Student: How does the starting nanobody sit on its target, a prolyl aminopeptidase from Actinomycetes?

Target: MSHVHANGISLHVQEVSPAGEQTGTVVLIHGMASDSMASWFLTLAHPLAQAGLRVLLYDLRGHGRSERPATGYGLDTFVADLDALLDHWDVTGPVQLFGNSFGGTVAFAYAAYHPDRVAGLVAIESAPPTATWFARLKKRLGQARNGGFSAAGRGPLFARKLRDTSALLNDTSLAAELPASRLPAPELISGISCPVLCLYGAESAVHELAPETEALLPQTETVIFPGARHTLLIDESDQVRSHVLRWLDRIPAR

Starting design: EVQLVESGGGLVQPGGSLRLSCAASGFTSNIVMMAWYRQAPGKGRELVAGITSDGDTVYADSVKGRFTISRDNAKNTLYLQMNSLRPEDTAVYYCAALRQPEGTSKLEYHWGQGTLVTVSS

A model of the two together, with the target as the first chain:
Amino acid sequence: MSHVHANGISLHVQEVSPAGEQTGTVVLIHGMASDSMASWFLTLAHPLAQAGLRVLLYDLRGHGRSERPATGYGLDTFVADLDALLDHWDVTGPVQLFGNSFGGTVAFAYAAYHPDRVAGLVAIESAPPTATWFARLKKRLGQARNGGFSAAGRGPLFARKLRDTSALLNDTSLAAELPASRLPAPELISGISCPVLCLYGAESAVHELAPETEALLPQTETVIFPGARHTLLIDESDQVRSHVLRWLDRIPAR
Amino acid sequence: EVQLVESGGGLVQPGGSLRLSCAASGFTSNIVMMAWYRQAPGKGRELVAGITSDGDTVYADSVKGRFTISRDNAKNTLYLQMNSLRPEDTAVYYCAALRQPEGTSKLEYHWGQGTLVTVSS
Repeated sequence: MSHVHANGISLHVQEVSPAGEQTGTVVLIHGMASDSMASWFLTLAHPLAQAGLRVLLYDLRGHGRSERPATGYGLDTFVADLDALLDHWDVTGPVQLFGNSFGGTVAFAYAAYHPDRVAGLVAIESAPPTATWFARLKKRLGQARNGGFSAAGRGPLFARKLRDTSALLNDTSLAAELPASRLPAPELISGISCPVLCLYGAESAVHELAPETEALLPQTETVIFPGARHTLLIDESDQVRSHVLRWLDRIPAR
Repeated sequence: EVQLVESGGGLVQPGGSLRLSCAASGFTSNIVMMAWYRQAPGKGRELVAGITSDGDTVYADSVKGRFTISRDNAKNTLYLQMNSLRPEDTAVYYCAALRQPEGTSKLEYHWGQGTLVTVSS
């Protein structure tokens, strides 16, 4: 089924079967607001499946085709969604978590609370759920809420995307509730023991968080892409794929 | 069971325009996403643009403002309008469709054979 009732809501899920024998499992987690699982589908989902991974995707609550409740947008709730979906997918061993932007923060939060469940973590334009990062998220959500564009002169498909994003930011508690989340203690974040790969665009301010991430997680491999912006998953997808696949070959299996 | 046939490629001068089409046939129900990819000589295949059944679109930064993806659901046809073409847009362009069979969360990837676009003065 394409929808799963998990953690009290209907979540849109998808799966790409591995080519040949399954060598691992990866969950791909998209970013906030105007993003959905499409950013992963159109970039890395197929290459990862061809590399032997069972690829699992979902739309975050309030996004894409998942239910958009009026409330329930704390960080812990996003983590509980992922945990419930792993049970639904019958994932019993450690899993790879790949997150774009906010999706990476969900991945870090899950790994902080469930370090034995995570075999590796890739974060694109993202950071662990620290006070510094959440202050920036608060600013970004405020800007997105206030900086809407008219759909005039654009096609009806762009107008739908804009309306759905506006509904999430203005008709739910997300923009107020998420920045006010309780965050895992730094000691829990530092308890993440799996390999970590962090990818940043040089033209995005998110890489300024890399020193804090490296201090919390000394095992982290950091790559900064010259000329790349916050949209690096899409715009540099060939290079992102190459770095991720090489990293997967270097880390312990599973 | 999904067949994808691209058309509309050809030779065009810099600054020109082309419109690519991708006709989907066979079991075209439950196509959840369609996309255009391209592969230049000696390079890997890269995403150009994608569109979901709900109308979410994705564009590579190199084509934003110049290329427009669209889909005619009634005709099961994907389009790519390419304006202000540059020599670096020269590539084989591939159509892809992601299908989700009824009653499953699993996805099937289907690829076309490609259509050549050459941008040369």

Tutor: The structures and binding outcomes here are all computed, not measured. Numbering is sequential along each chain, rather than an antibody scheme.

The binder gathers around the target's hydrophobic Phe41 and Leu42. Its Met33 (CDR1), Leu98 and Leu107 (CDR3) meet Phe41, while Leu47 (framework) and Val58 (CDR2) meet Leu42. CDR3 also pairs backbones with a target strand at Glu15. Binder Asp54 and Asp61 form salt bridges with target Arg65 and Arg229, respectively.

Student: In the first trial, does leucine 98 to arginine enhance binding?

Tutor: No, predicted binding is greatly diminished. Leu98 rests against target Phe41, and the variant has no reliable pose. Putting a charge in that nonpolar contact is probably costly.

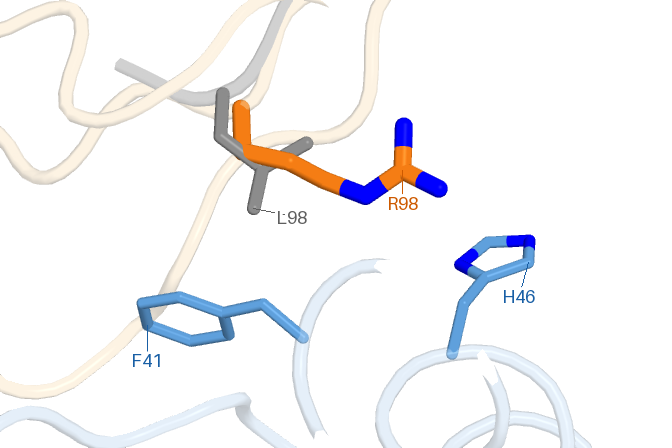
Leucine 98 to arginine, overlaid on the earlier pose, with the old side chain gray, the new orange, and target Phe41 and His46 blue. Dashes in these pictures mark polar contacts in a single prediction; the discussion ignores those that don't recur across predictions.

Student: With aspartate 54 to glutamine and tyrosine 109 to tryptophan, is binding tightened or loosened?

Tutor: Loosened, by the look of the prediction. Glutamine lacks the charge for Asp54's salt bridge to target Arg65. Tyr109 lies against target Val16 and His46 and hydrogen-bonds to the Phe41 backbone, which a larger ring may not manage. The new pose is uncertain, and either substitution could be responsible.

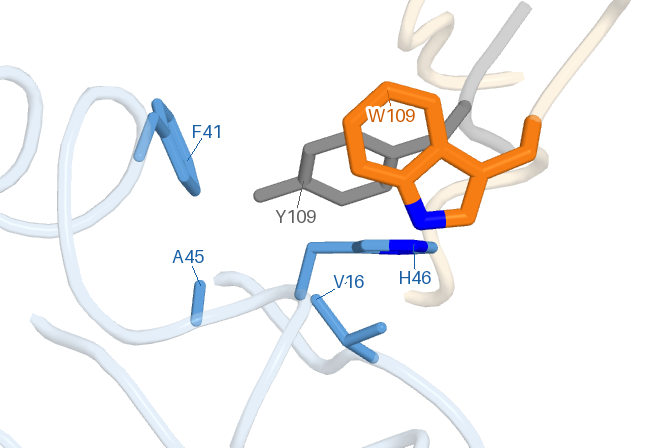
Tyrosine 109 to tryptophan beside target Val16, Phe41, Ala45 and His46.

Student: How does threonine 52 to valine change binding?

Tutor: It boosts predicted binding, and this becomes the current lead. Both residues only graze target Ala38, though exchanging a hydroxyl for a methyl may suit that nonpolar neighbour. Elsewhere, binder Asp54 gains a salt bridge to target Arg160, Ser105 meets target Val13, and Trp111 hydrogen-bonds to target His46.

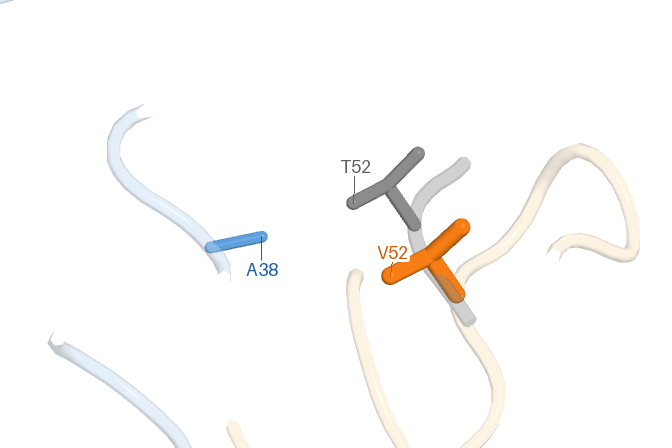
Threonine 52 to valine beside target Ala38.

Student: Assume glycine 103 to isoleucine, threonine 104 to methionine and serine 105 to isoleucine are introduced. Is binding predicted to drop?

Tutor: Yes, it is predicted to drop sharply. Gly103 and Thr104 skim the target's N-terminus, while Ser105 pairs backbones with target Glu15. No dependable pose emerges; the bulkier side chains together may disturb the loop's fit against that strand.

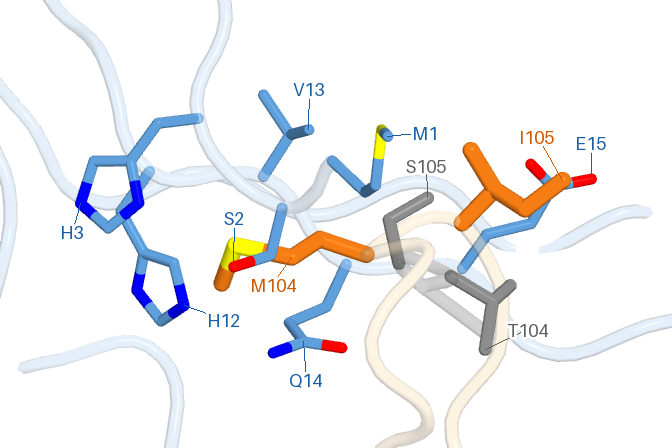
Serine 105 to isoleucine and threonine 104 to methionine, overlaid on the earlier pose near target Met1, Ser2, Val13 and Glu15.

Student: Characterise the outcome of glycine 50 to methionine, tyrosine 59 to glycine and leucine 98 to valine.

Tutor: Severely impaired binding is predicted. Gly50 brushes target Leu42, Tyr59 brushes target Ile234 and Asp235, and Leu98 contacts target Phe41. Methionine might crowd the interface, glycine loosen the fold, or valine fall short, but without a trustworthy pose these remain guesses.

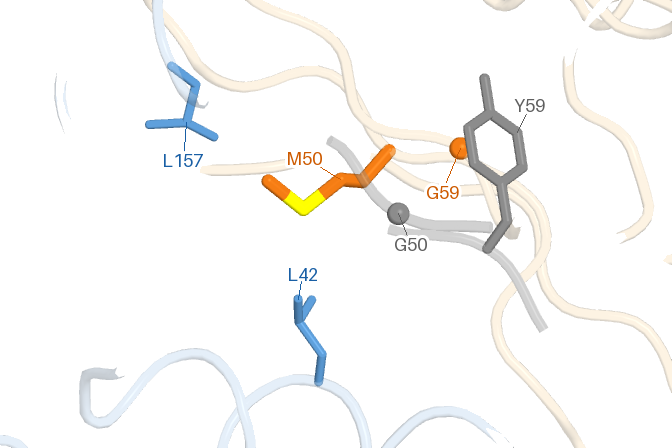
Glycine 50 to methionine and tyrosine 59 to glycine, with target Leu42 and Leu157.

Student: How does glutamine 100 to arginine compare with the current lead?

Tutor: It is expected to underperform by a wide margin. Gln100 hydrogen-bonds to target Gln14. The variant cannot be placed reliably, but a longer, charged side chain may fit that neutral polar contact poorly.

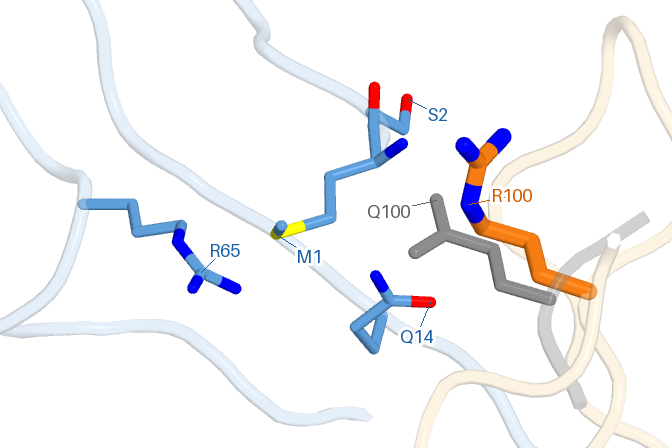
Glutamine 100 to arginine near target Met1, Ser2, Gln14 and Arg65.

Student: Is binding enhanced by serine 105 to threonine?

Tutor: No, modelled binding is diminished. Ser105 nestles against target Ser2 and Val13 and pairs backbones with Glu15. Threonine still touches Glu15 but hydrogen-bonds to target Ser17 instead, suggesting a less favorable alignment along the strand.

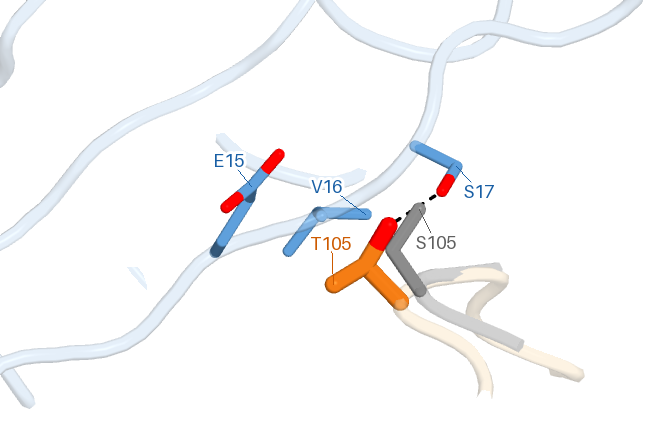
Serine 105 to threonine near target Glu15, Val16 and Ser17, with the old binder overlaid on the new pose.

Student: Do valine 52 to tryptophan and leucine 98 to aspartate tighten or loosen binding?

Tutor: They loosen it greatly in the prediction, leaving no convincing pose. Tryptophan may be too large beside target Ala38, and aspartate puts a charge where leucine meets target Phe41. This trial cannot separate the two.

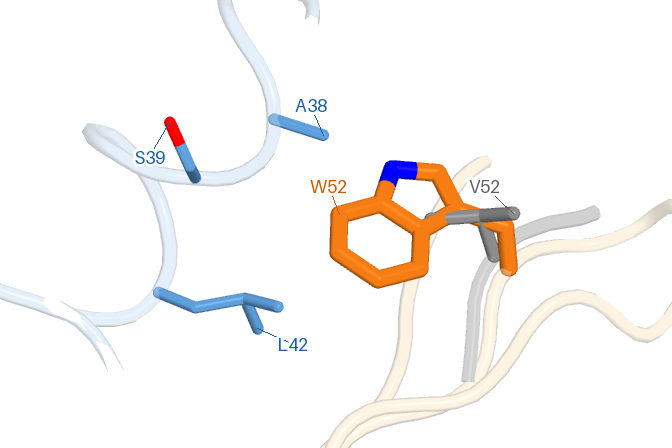
Valine 52 to tryptophan, overlaid on the earlier pose near target Ala38, Ser39 and Leu42.

Student: Explain how serine 53 to aspartate and aspartate 54 to glutamate change binding.

Tutor: They boost predicted binding greatly, and both join the current lead. Ser53 has no steady contact, whereas Asp53 grazes target Ser36 and Ala38. Glu54 leans on target Arg160 in place of the salt bridge. Binder Val52 now settles against target Ala38 and Leu42, and Leu107 against target Val16, so the benefit may come from closer nonpolar packing.

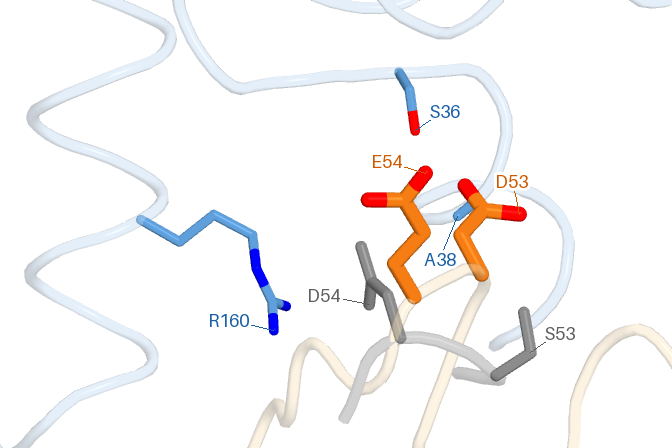
Serine 53 to aspartate and aspartate 54 to glutamate, with target Ser36, Ala38 and Arg160.

Student: Suppose glycine 55 to arginine and valine 58 to leucine are introduced. Does binding drop?

Tutor: Yes, it is predicted to drop. Gly55 skims target Leu157, while arginine sits near target Arg65 and Arg160, probably inviting repulsion. Leu58 keeps valine's contact with target Leu42 and adds Ala38, but binder Val52 loses Leu42, and Leu107 loses target Val16.

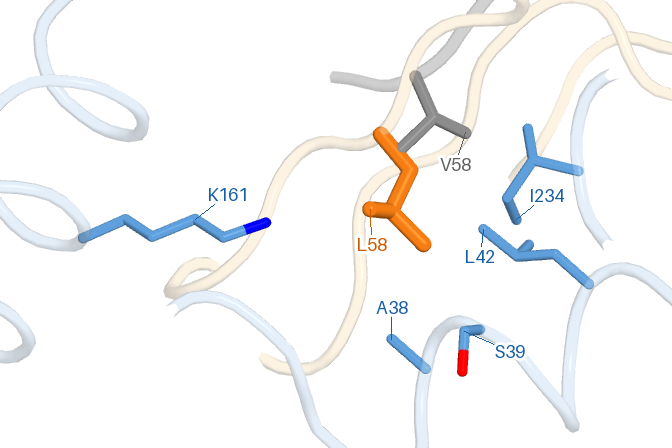
Valine 58 to leucine among target Ala38, Leu42, Lys161 and Ile234.

Student: Characterise the outcome of valine 52 to isoleucine, threonine 57 to aspartate and serine 105 to lysine.

Tutor: Computed binding is heavily impaired. Ile52 keeps target Ala38 but loses Leu42. Asp57 adds a backbone hydrogen bond with target Lys161, yet brings charge against nonpolar Leu157. Lys105 reaches target Ser2 and His88 and gives up the Glu15 backbone pairing. Any of these could contribute.

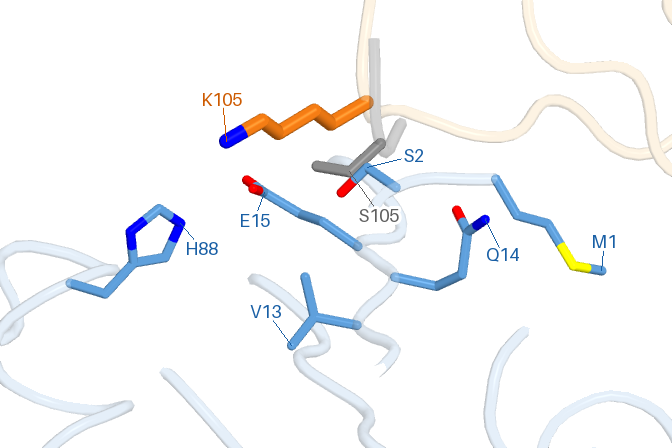
Serine 105 to lysine near target Ser2, Val13, Glu15 and His88.

Student: Evaluate methionine 33 to leucine and glutamate 54 to aspartate against the current lead.

Tutor: The variant is expected to fall far behind. Met33 spans target Phe41 and Leu42, whereas leucine reaches only Leu42. Asp54 recovers its salt bridge to target Arg160, but binder Val52 loses its hold on target Ala38 and Leu42. The bridge apparently cannot make up for the lost packing.

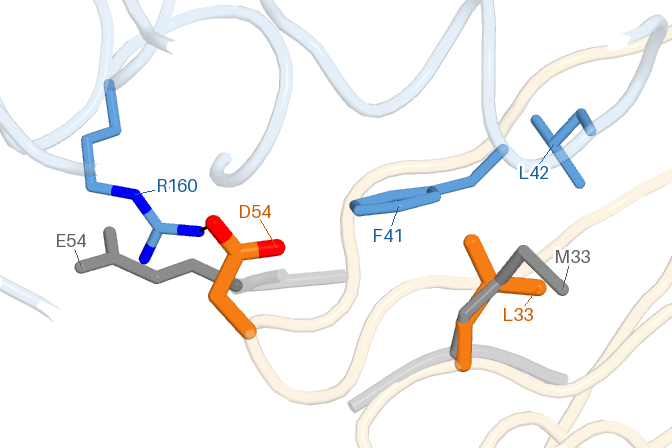
Methionine 33 to leucine and glutamate 54 to aspartate, with target Phe41, Leu42 and Arg160.

Student: Is binding enhanced by threonine 57 to isoleucine, proline 101 to leucine and glutamate 102 to proline?

Tutor: Yes, predicted binding is enhanced, and all three enter the current lead. Isoleucine keeps threonine's contact with target Leu157 and may suit that hydrophobic partner better. Positions 101 and 102 make no lasting contact before or after, but might reshape the loop, since binder Gly103 gains a backbone hydrogen bond with target Met1. No single substitution can take the credit.

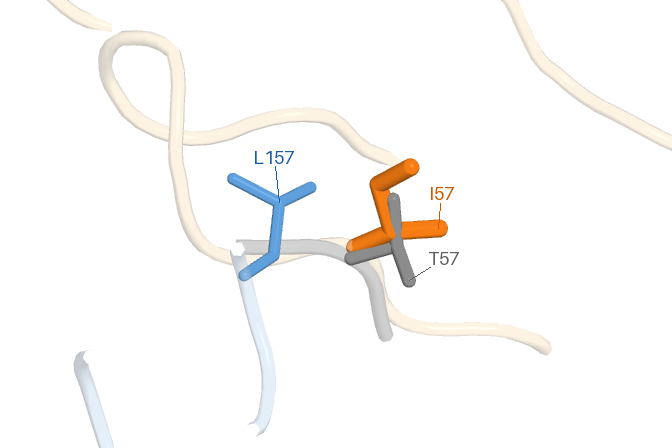
Threonine 57 to isoleucine beside target Leu157.

Student: With glutamine 100 to histidine, serine 105 to arginine and leucine 107 to tyrosine, is binding tightened or loosened?

Tutor: Much loosened, according to the prediction, and the pose shifts. His100 loses the hydrogen bond to target Gln14. Arg105 trades backbone pairing with target Glu15 for a salt bridge, while approaching the target's like-charged Arg54. Tyr107 hydrogen-bonds to target Gln14 and keeps Val16, but loses Phe41 and its own Glu15 pairing. Binder Met33 also leaves Phe41.

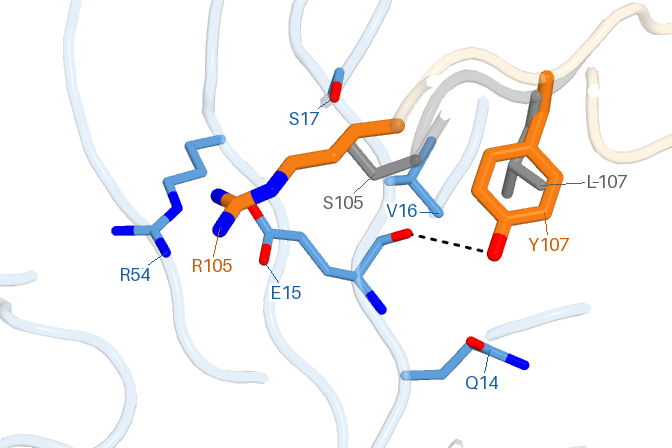
Serine 105 to arginine and leucine 107 to tyrosine near target Gln14, Glu15, Val16 and Arg54, with the old binder overlaid on the new pose.

Student: Which design is best overall?

Tutor: The one carrying Val52, Asp53, Glu54, Ile57, Leu101 and Pro102. It has a confidently modelled interface and is predicted to bind far better than the start.

Final design: EVQLVESGGGLVQPGGSLRLSCAASGFTSNIVMMAWYRQAPGKGRELVAGIVDEGDIVYADSVKGRFTISRDNAKNTLYLQMNSLRPEDTAVYYCAALRQLPGTSKLEYHWGQGTLVTVSS

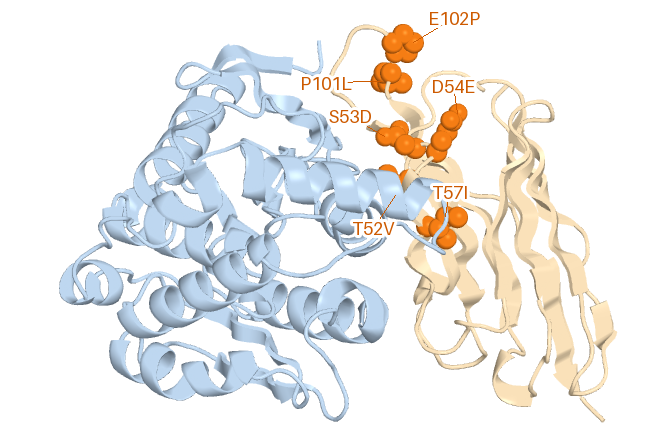
The final complex, with the target pale blue, the binder pale orange and the substituted side chains as orange spheres.

Student: What does this target want from a binder?

Tutor: The predictions favor hydrophobic cover over target Phe41 and Leu42, supplied by binder Met33, Leu47, Val58, Leu98 and Leu107, with a compact valine at 52. Along the target strand, they favor a small Ser105 that joins Leu107 in pairing backbones with target Glu15, supported by the binder's polar Gln100 and aromatic Tyr109. They also favor an acidic CDR2 near target Arg160 and a nonpolar residue 57 against target Leu157, though that evidence comes from combined substitutions.

They argue against arginine at binder 98 or 100 and larger residues at 105, and less certainly against bulk at 52 or positive charge at 55. Avoid gaining a salt bridge at the expense of the hydrophobic cover or the backbone pairing.